Designing a nanobody against a nitrate reductase

The starting design is a 115-residue nanobody whose three binding loops rest against helices and strands of a nitrate reductase from Planctomycetota. All structures and outcomes here are computed predictions, untested by experiment.

Target, possibly one domain of the enzyme: MINLFGQKSPRDPDAVLRIKQWAIELLGLGSDVAVTVMQLNCTEEGCPDVETVVGILEPGCQRKFKVFKPLAEVLRDDLEKVVRESIKEQE

Starting nanobody: EVQLVESGGGLVQTGDSLRLSCAASGSIGRLYGDAWFRQAPGKQRELVARVFDDGDTKYADFAKVRFTISRDTAKQTVYLQMSSLRPEDTAVYYCAVITVIRNYWGQGTQVTVSS

In silico complex, binder last:
Amino acid sequence: MINLFGQKSPRDPDAVLRIKQWAIELLGLGSDVAVTVMQLNCTEEGCPDVETVVGILEPGCQRKFKVFKPLAEVLRDDLEKVVRESIKEQE
Amino acid sequence: EVQLVESGGGLVQTGDSLRLSCAASGSIGRLYGDAWFRQAPGKQRELVARVFDDGDTKYADFAKVRFTISRDTAKQTVYLQMSSLRPEDTAVYYCAVITVIRNYWGQGTQVTVSS
Repeated sequence: MINLFGQKSPRDPDAVLRIKQWAIELLGLGSDVAVTVMQLNCTEEGCPDVETVVGILEPGCQRKFKVFKPLAEVLRDDLEKVVRESIKEQE
Repeated sequence: EVQLVESGGGLVQTGDSLRLSCAASGSIGRLYGDAWFRQAPGKQRELVARVFDDGDTKYADFAKVRFTISRDTAKQTVYLQMSSLRPEDTAVYYCAVITVIRNYWGQGTQVTVSS
């Protein structure tokens, strides 16, 4: 299904909504922050066949997180772990 | 919007202890780190200690033995217990909340250690 802007409907829309809601809650995101969730083929070395990418978009800042699992298999704990690792890498 | 309020600084003597507190107001979400930094006159701001939401801590070398960072998540408050203070610990101490999107900073609290 293609929406009004010519974009395809997300694969597994219940999983997309679930992951977006987790991101908003875990990160305390406000109304001016857009969250995207999509499954992509993973081409990186040592990566499984597919990955889920969660994008966080706000004015002046873009962040993304990769979970090396199919969209439907992503758990709240998976998102927590990748976000926590990103925070720990900041100086 | 997150606001940080530090307290507990002051003038103390060499060998004394102090506990700094930093209370956060507003919504931070669940995944964030707390940190203390300090800046002495003429020097760059430097990390003192960090504590993460999972309880892991990191300390600067000068702080590993004498300072302890801790947090009370119910109060959204982070503490820095400083022991065996020395004149070289004299600085403005800043708390910070580190999130994946941005960092928040307090205004700082002065710690002065006299000989």

Numbering is sequential along each chain rather than by antibody convention, and residues belong to the binder unless marked as the target's. In CDR1, R30 and L31 form backbone hydrogen bonds with target L26, and L31 nestles against target L26, E80 and V83. In CDR2, F52 lies on target I87 and K88, while D53, D54 and D56 form salt bridges with target R84 or K88. CDR3 reaches the strands, where V100 meets target F65 and R102 pairs with target E58.

1. What I28L and I101L do together is boost predicted binding. Position 28 stays peripheral, while L101 keeps its contact with target I56 but gives up target E58. Leucine branches farther from the backbone and may fit better, though the contacts do not explain the gain. This design becomes the baseline, the best so far.

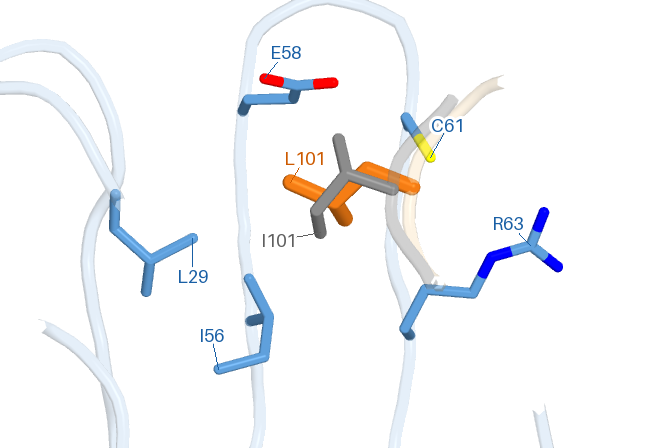
I101L is shown near target I56, E58 and R63, with the old side chain gray, the new one orange and target residues blue. These views use one predicted model apiece and draw its polar contacts as dashes; the text goes by what most predictions agree on, which may be fewer bonds.

2. Swapped into the baseline, L31M and V100H severely impair modelled binding, and no reliable placement emerges. L31 had rested on target L26 and V83, and V100 on target L27 and F65. Flexible methionine or polar histidine may suit these nonpolar patches poorly.

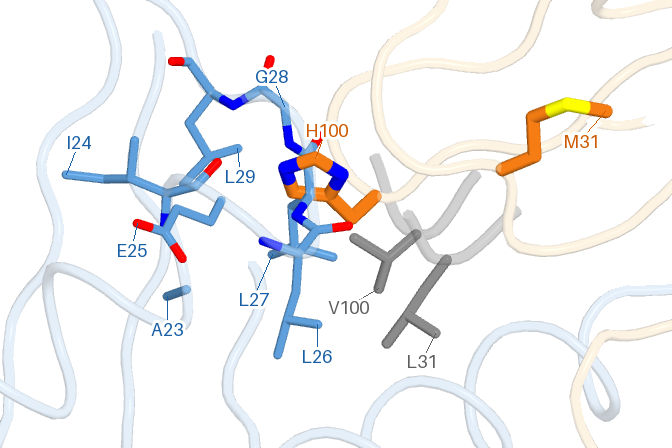
V100H and L31M are overlaid on the baseline pose near target L26 and L27.

3. Consider R50K, T99I and V100Y. They greatly hurt predicted binding. Lysine loses arginine's hydrogen bond to target Q90 and its salt bridge with target E91, and position 99 also releases target Q90. Tyrosine adds contacts, but the nanobody shifts and CDR1 loses its backbone pairing with target L26, possibly to accommodate the ring.

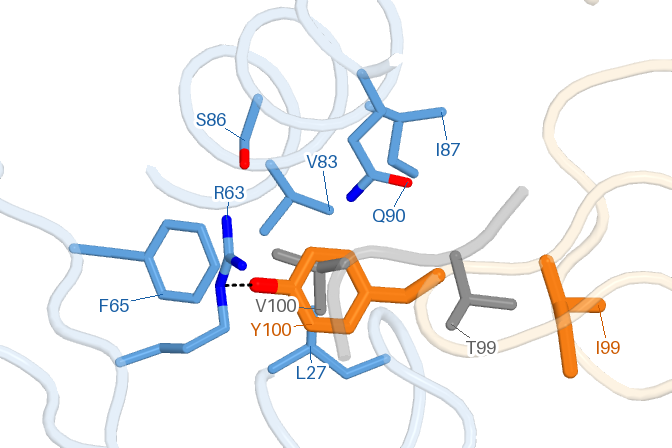
V100Y and T99I are shown with target R63, F65 and Q90.

4. D54I and R102K are expected to lower affinity sharply. The binding position becomes uncertain. Isoleucine cannot reproduce the salt bridge from D54 to target K88, and lysine, though still positive, may engage target E58 less well than arginine does.

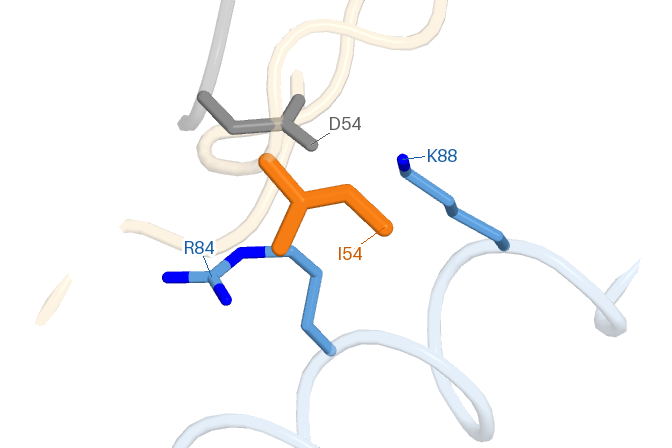
D54I is overlaid on the baseline pose beside target R84 and K88.

5. The effect of R50M, F52M and R102S is a large drop in computed binding, with no dependable pose. The substitutions remove the charges that paired with target E91 and E58, along with the ring covering target I87 and K88. Any of these losses could matter.

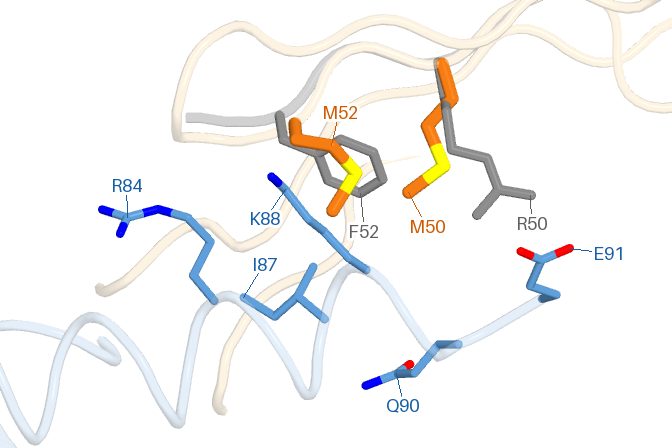
R50M and F52M are overlaid on the baseline pose near target I87, K88 and E91.

6. Introduced into the baseline, L28I, V100I and R102G impair predicted binding. Position 28 remains marginal, and I100 touches more of the target, including S86 and I87. However, the backbone hydrogen bond to target R63 and the salt bridge to target E58 disappear, which probably outweighs the extra packing.

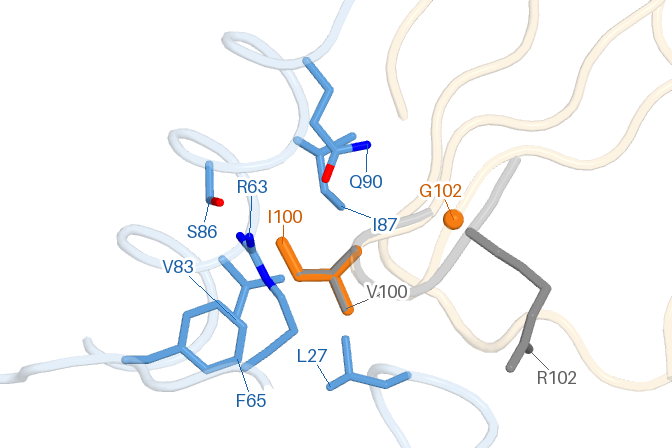
V100I and R102G are shown with target R63, F65 and I87.

7. Take G33S and K58R. They help modelled binding. S33, like glycine, only grazes target I87. R58 exchanges lysine's salt bridge with target E91 for a hydrogen bond to the backbone of target K88, and R50 gains one to target I87. Arginine may suit the exposed carbonyls at this helix end. Both substitutions join the baseline.

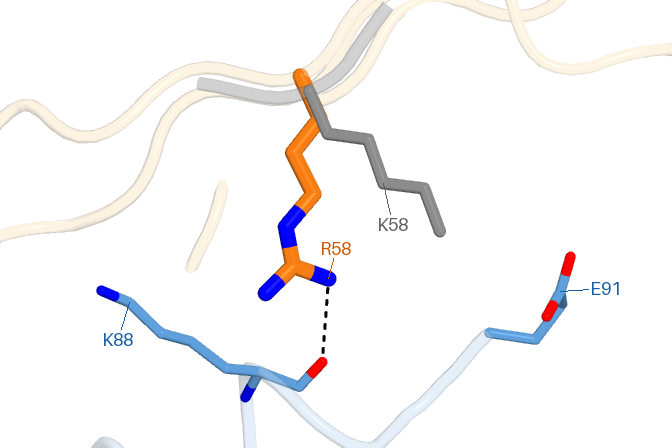
K58R is shown with target K88 and E91.

8. R58D and L101H are expected to reduce affinity greatly, and the nanobody cannot be placed with confidence. Aspartate cannot donate arginine's hydrogen bond to the backbone of target K88, and histidine puts a polar ring where leucine met target I56.

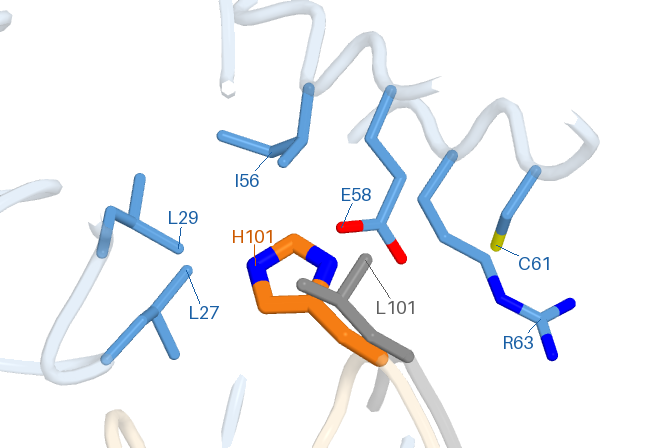
L101H is overlaid on the baseline pose near target I56, E58 and R63.

9. What G29S, R58D and V100M do is cut predicted binding steeply. S29 now touches target L27, and M100 reaches target V83 and S86. Yet D58 makes no lasting contact, and R50 loses its bond to target I87. Weakened hydrogen bonding at the helix end is a plausible cause.

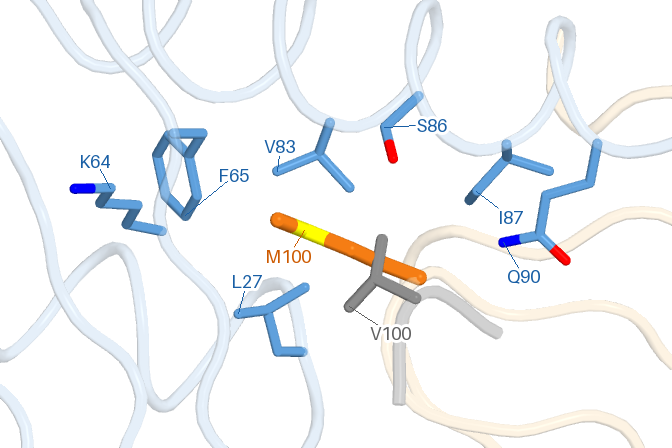
V100M is shown among target L27, F65, V83 and S86.

10. Placed in the baseline, G29K and L101E badly impair computed binding, leaving no trustworthy pose. Lysine adds bulk where glycine skirted target residues E25 to G28. Glutamate replaces a nonpolar contact with target I56 and may be repelled by nearby target E58.

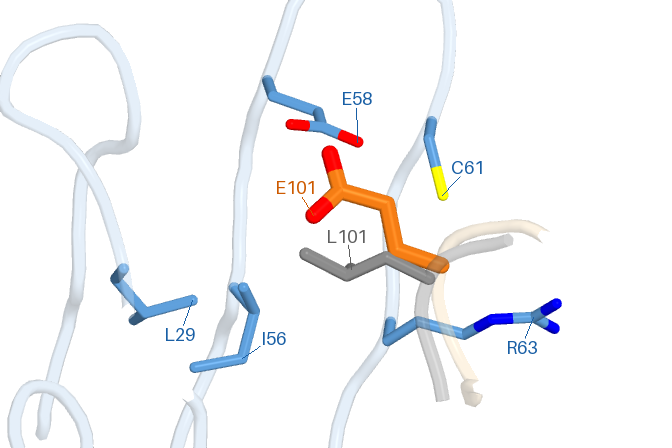
L101E is overlaid on the baseline pose near target I56 and E58.

11. Consider R30L, D56E and V100A. They help predicted binding. L30 removes a positive charge near target R76 and extends both packing and backbone bonding to target E25. E56 preserves the salt bridge with target K88. A100 gives up target L27 and I87 but still touches target F65 and bonds to target R63. Position 30 seems the likeliest contributor, although its effect is not isolated. All three are carried forward.

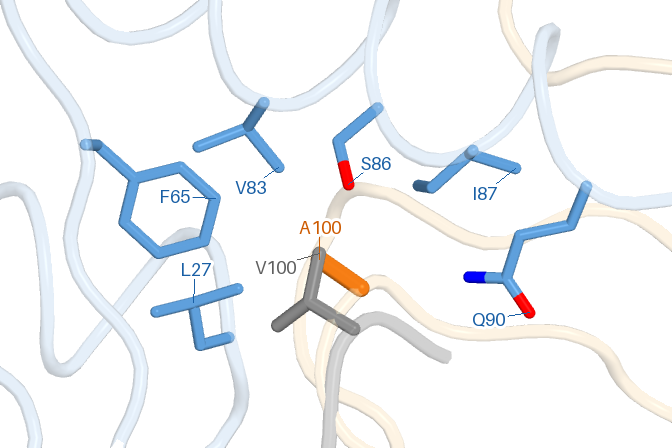
V100A is shown with target L27, F65 and I87.

12. F52Q and A100G are expected to lower affinity. Glutamine abandons the ring's contacts with target I87 and K88, glycine loses target F65, and R50 trades its backbone partners for target E91. New hydrogen bonds from G100 to target S86 and Q90 apparently fail to compensate.

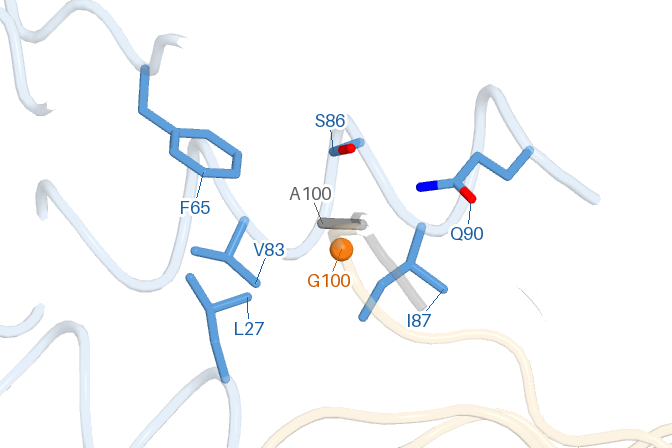
A100G is shown with target F65, S86 and Q90.

13. The result of L31K, Y32W and R102G is much weaker predicted binding, with an uncertain pose. Lysine brings charge to leucine's seat on target L26 and V83, tryptophan enlarges a residue that only brushed target I87, and glycine cannot pair with target E58.

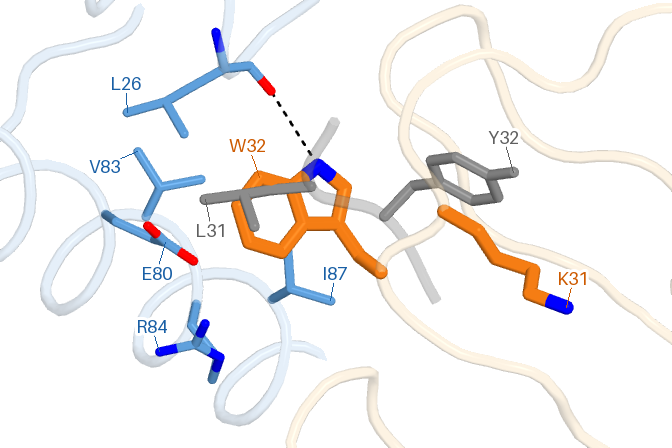
Y32W and L31K are shown with target L26, V83 and I87.

14. Swapped into the baseline, Y32L and R50H strongly impair modelled binding. No convincing arrangement results. Y32 had little direct contact, whereas R50 bonded to the backbone of target I87 and Q90, which histidine is probably too short to reach.

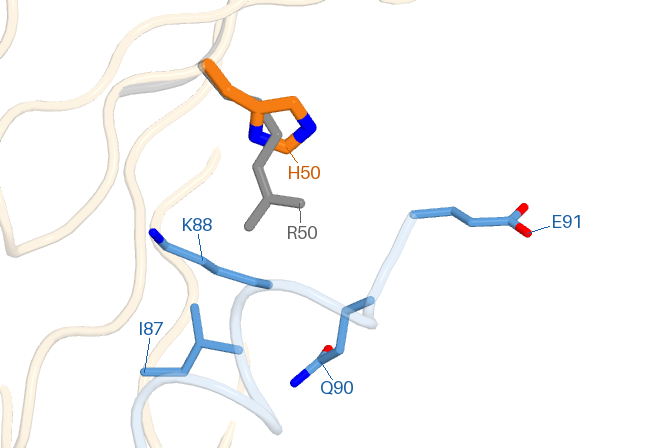
R50H is overlaid on the baseline pose near target I87 and Q90.

15. Take R50M and D54Y. They hurt predicted binding severely. Methionine leans on target E91 and tyrosine on target R84 and K88, but the original hydrogen bonds and salt bridge are gone. F52 also leaves target I87 and K88, and E56 loses its salt bridge. Packing seems a poor replacement for polar pairing here.

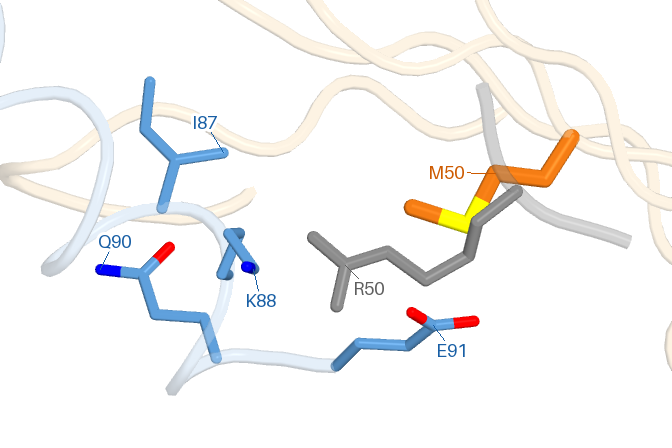
R50M is shown with target I87, Q90 and E91.

16. G29R and L31R are expected to lower affinity drastically. Neither arginine finds a stable partner. The contacts of L31 with target L26, E80 and V83 vanish, as do the backbone bonds of L30, suggesting that long, charged side chains dislodge CDR1.

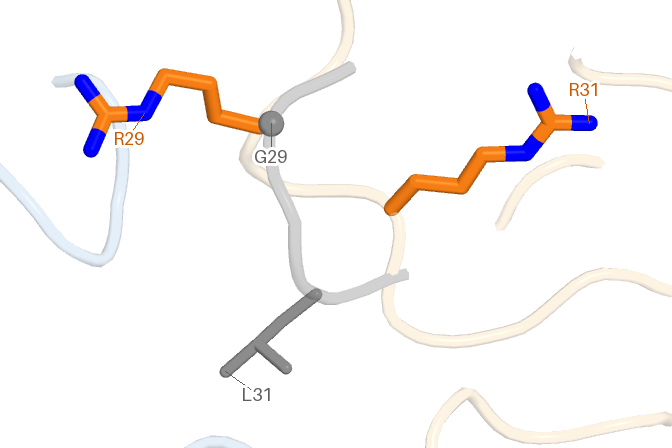
L31R and G29R are shown with the earlier binder laid onto the new pose.

17. What L28F, S33N and L101F do is greatly reduce computed binding. Positions 28 and 33 stay peripheral, while F101 spreads onto target L29, V33, E58 and C61. Elsewhere, D54 loses its packing against target R84, and I98 against target Q90. The ring may disturb the wider fit, but the contacts do not fully explain so large a loss.

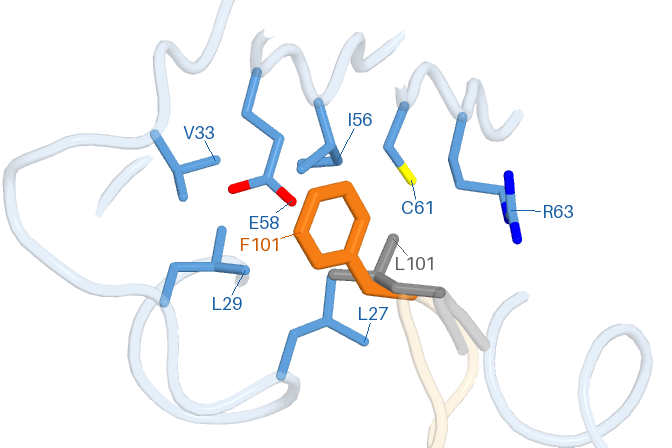
L101F is shown among target L29, V33, I56 and C61.

18. Introduced into the baseline, L31V and N103F sharply impair predicted binding, and the pose is unresolved. Shorter valine may not fill leucine's place against target L26, E80 and V83, while phenylalanine adds bulk where asparagine merely skimmed target Q90.

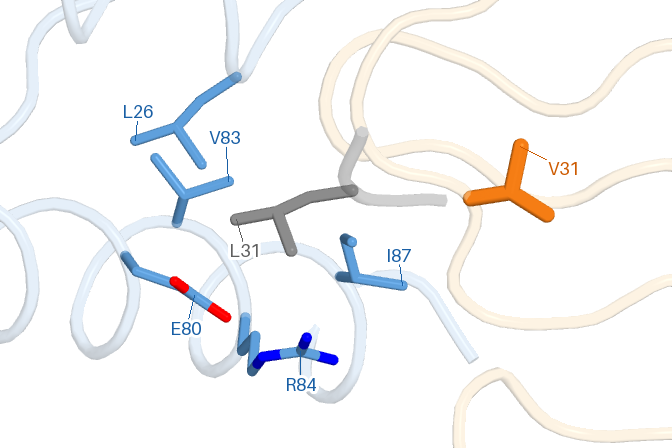
L31V is shown with target L26, E80 and V83.

The best overall is design 11, which is predicted to bind far better than the start. It carries I28L, R30L, G33S, D56E, K58R, V100A and I101L.

Final nanobody: EVQLVESGGGLVQTGDSLRLSCAASGSLGLLYSDAWFRQAPGKQRELVARVFDDGETRYADFAKVRFTISRDTAKQTVYLQMSSLRPEDTAVYYCAVITALRNYWGQGTQVTVSS

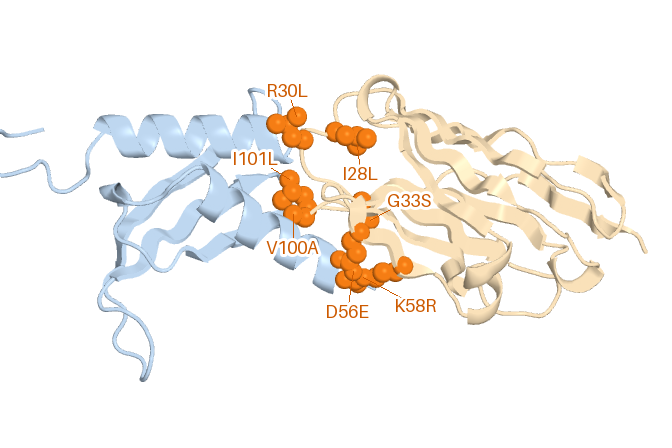
The final complex is shown with the target pale blue, the binder pale orange and side chains that differ from the start as orange spheres.

Because substitutions always come in groups, the preferences of single positions are inferences. In CDR1, the predictions favor leucines at 30 and 31, with backbone bonds to target E25 and L26. In CDR2, they favor arginines at 50 and 58 for the backbone around the target's helix end, phenylalanine at 52 over target I87 and K88, and acidic residues at 53, 54 and 56 facing target R84 and K88. In CDR3, they favor a small nonpolar side chain at 100 against target F65, leucine at 101 against target I56, and arginine at 102 opposite target E58. They disfavor charge at 31 or 101, bulk at 29 or 100, rings at 101, and extra packing bought at the cost of existing hydrogen bonds and salt bridges.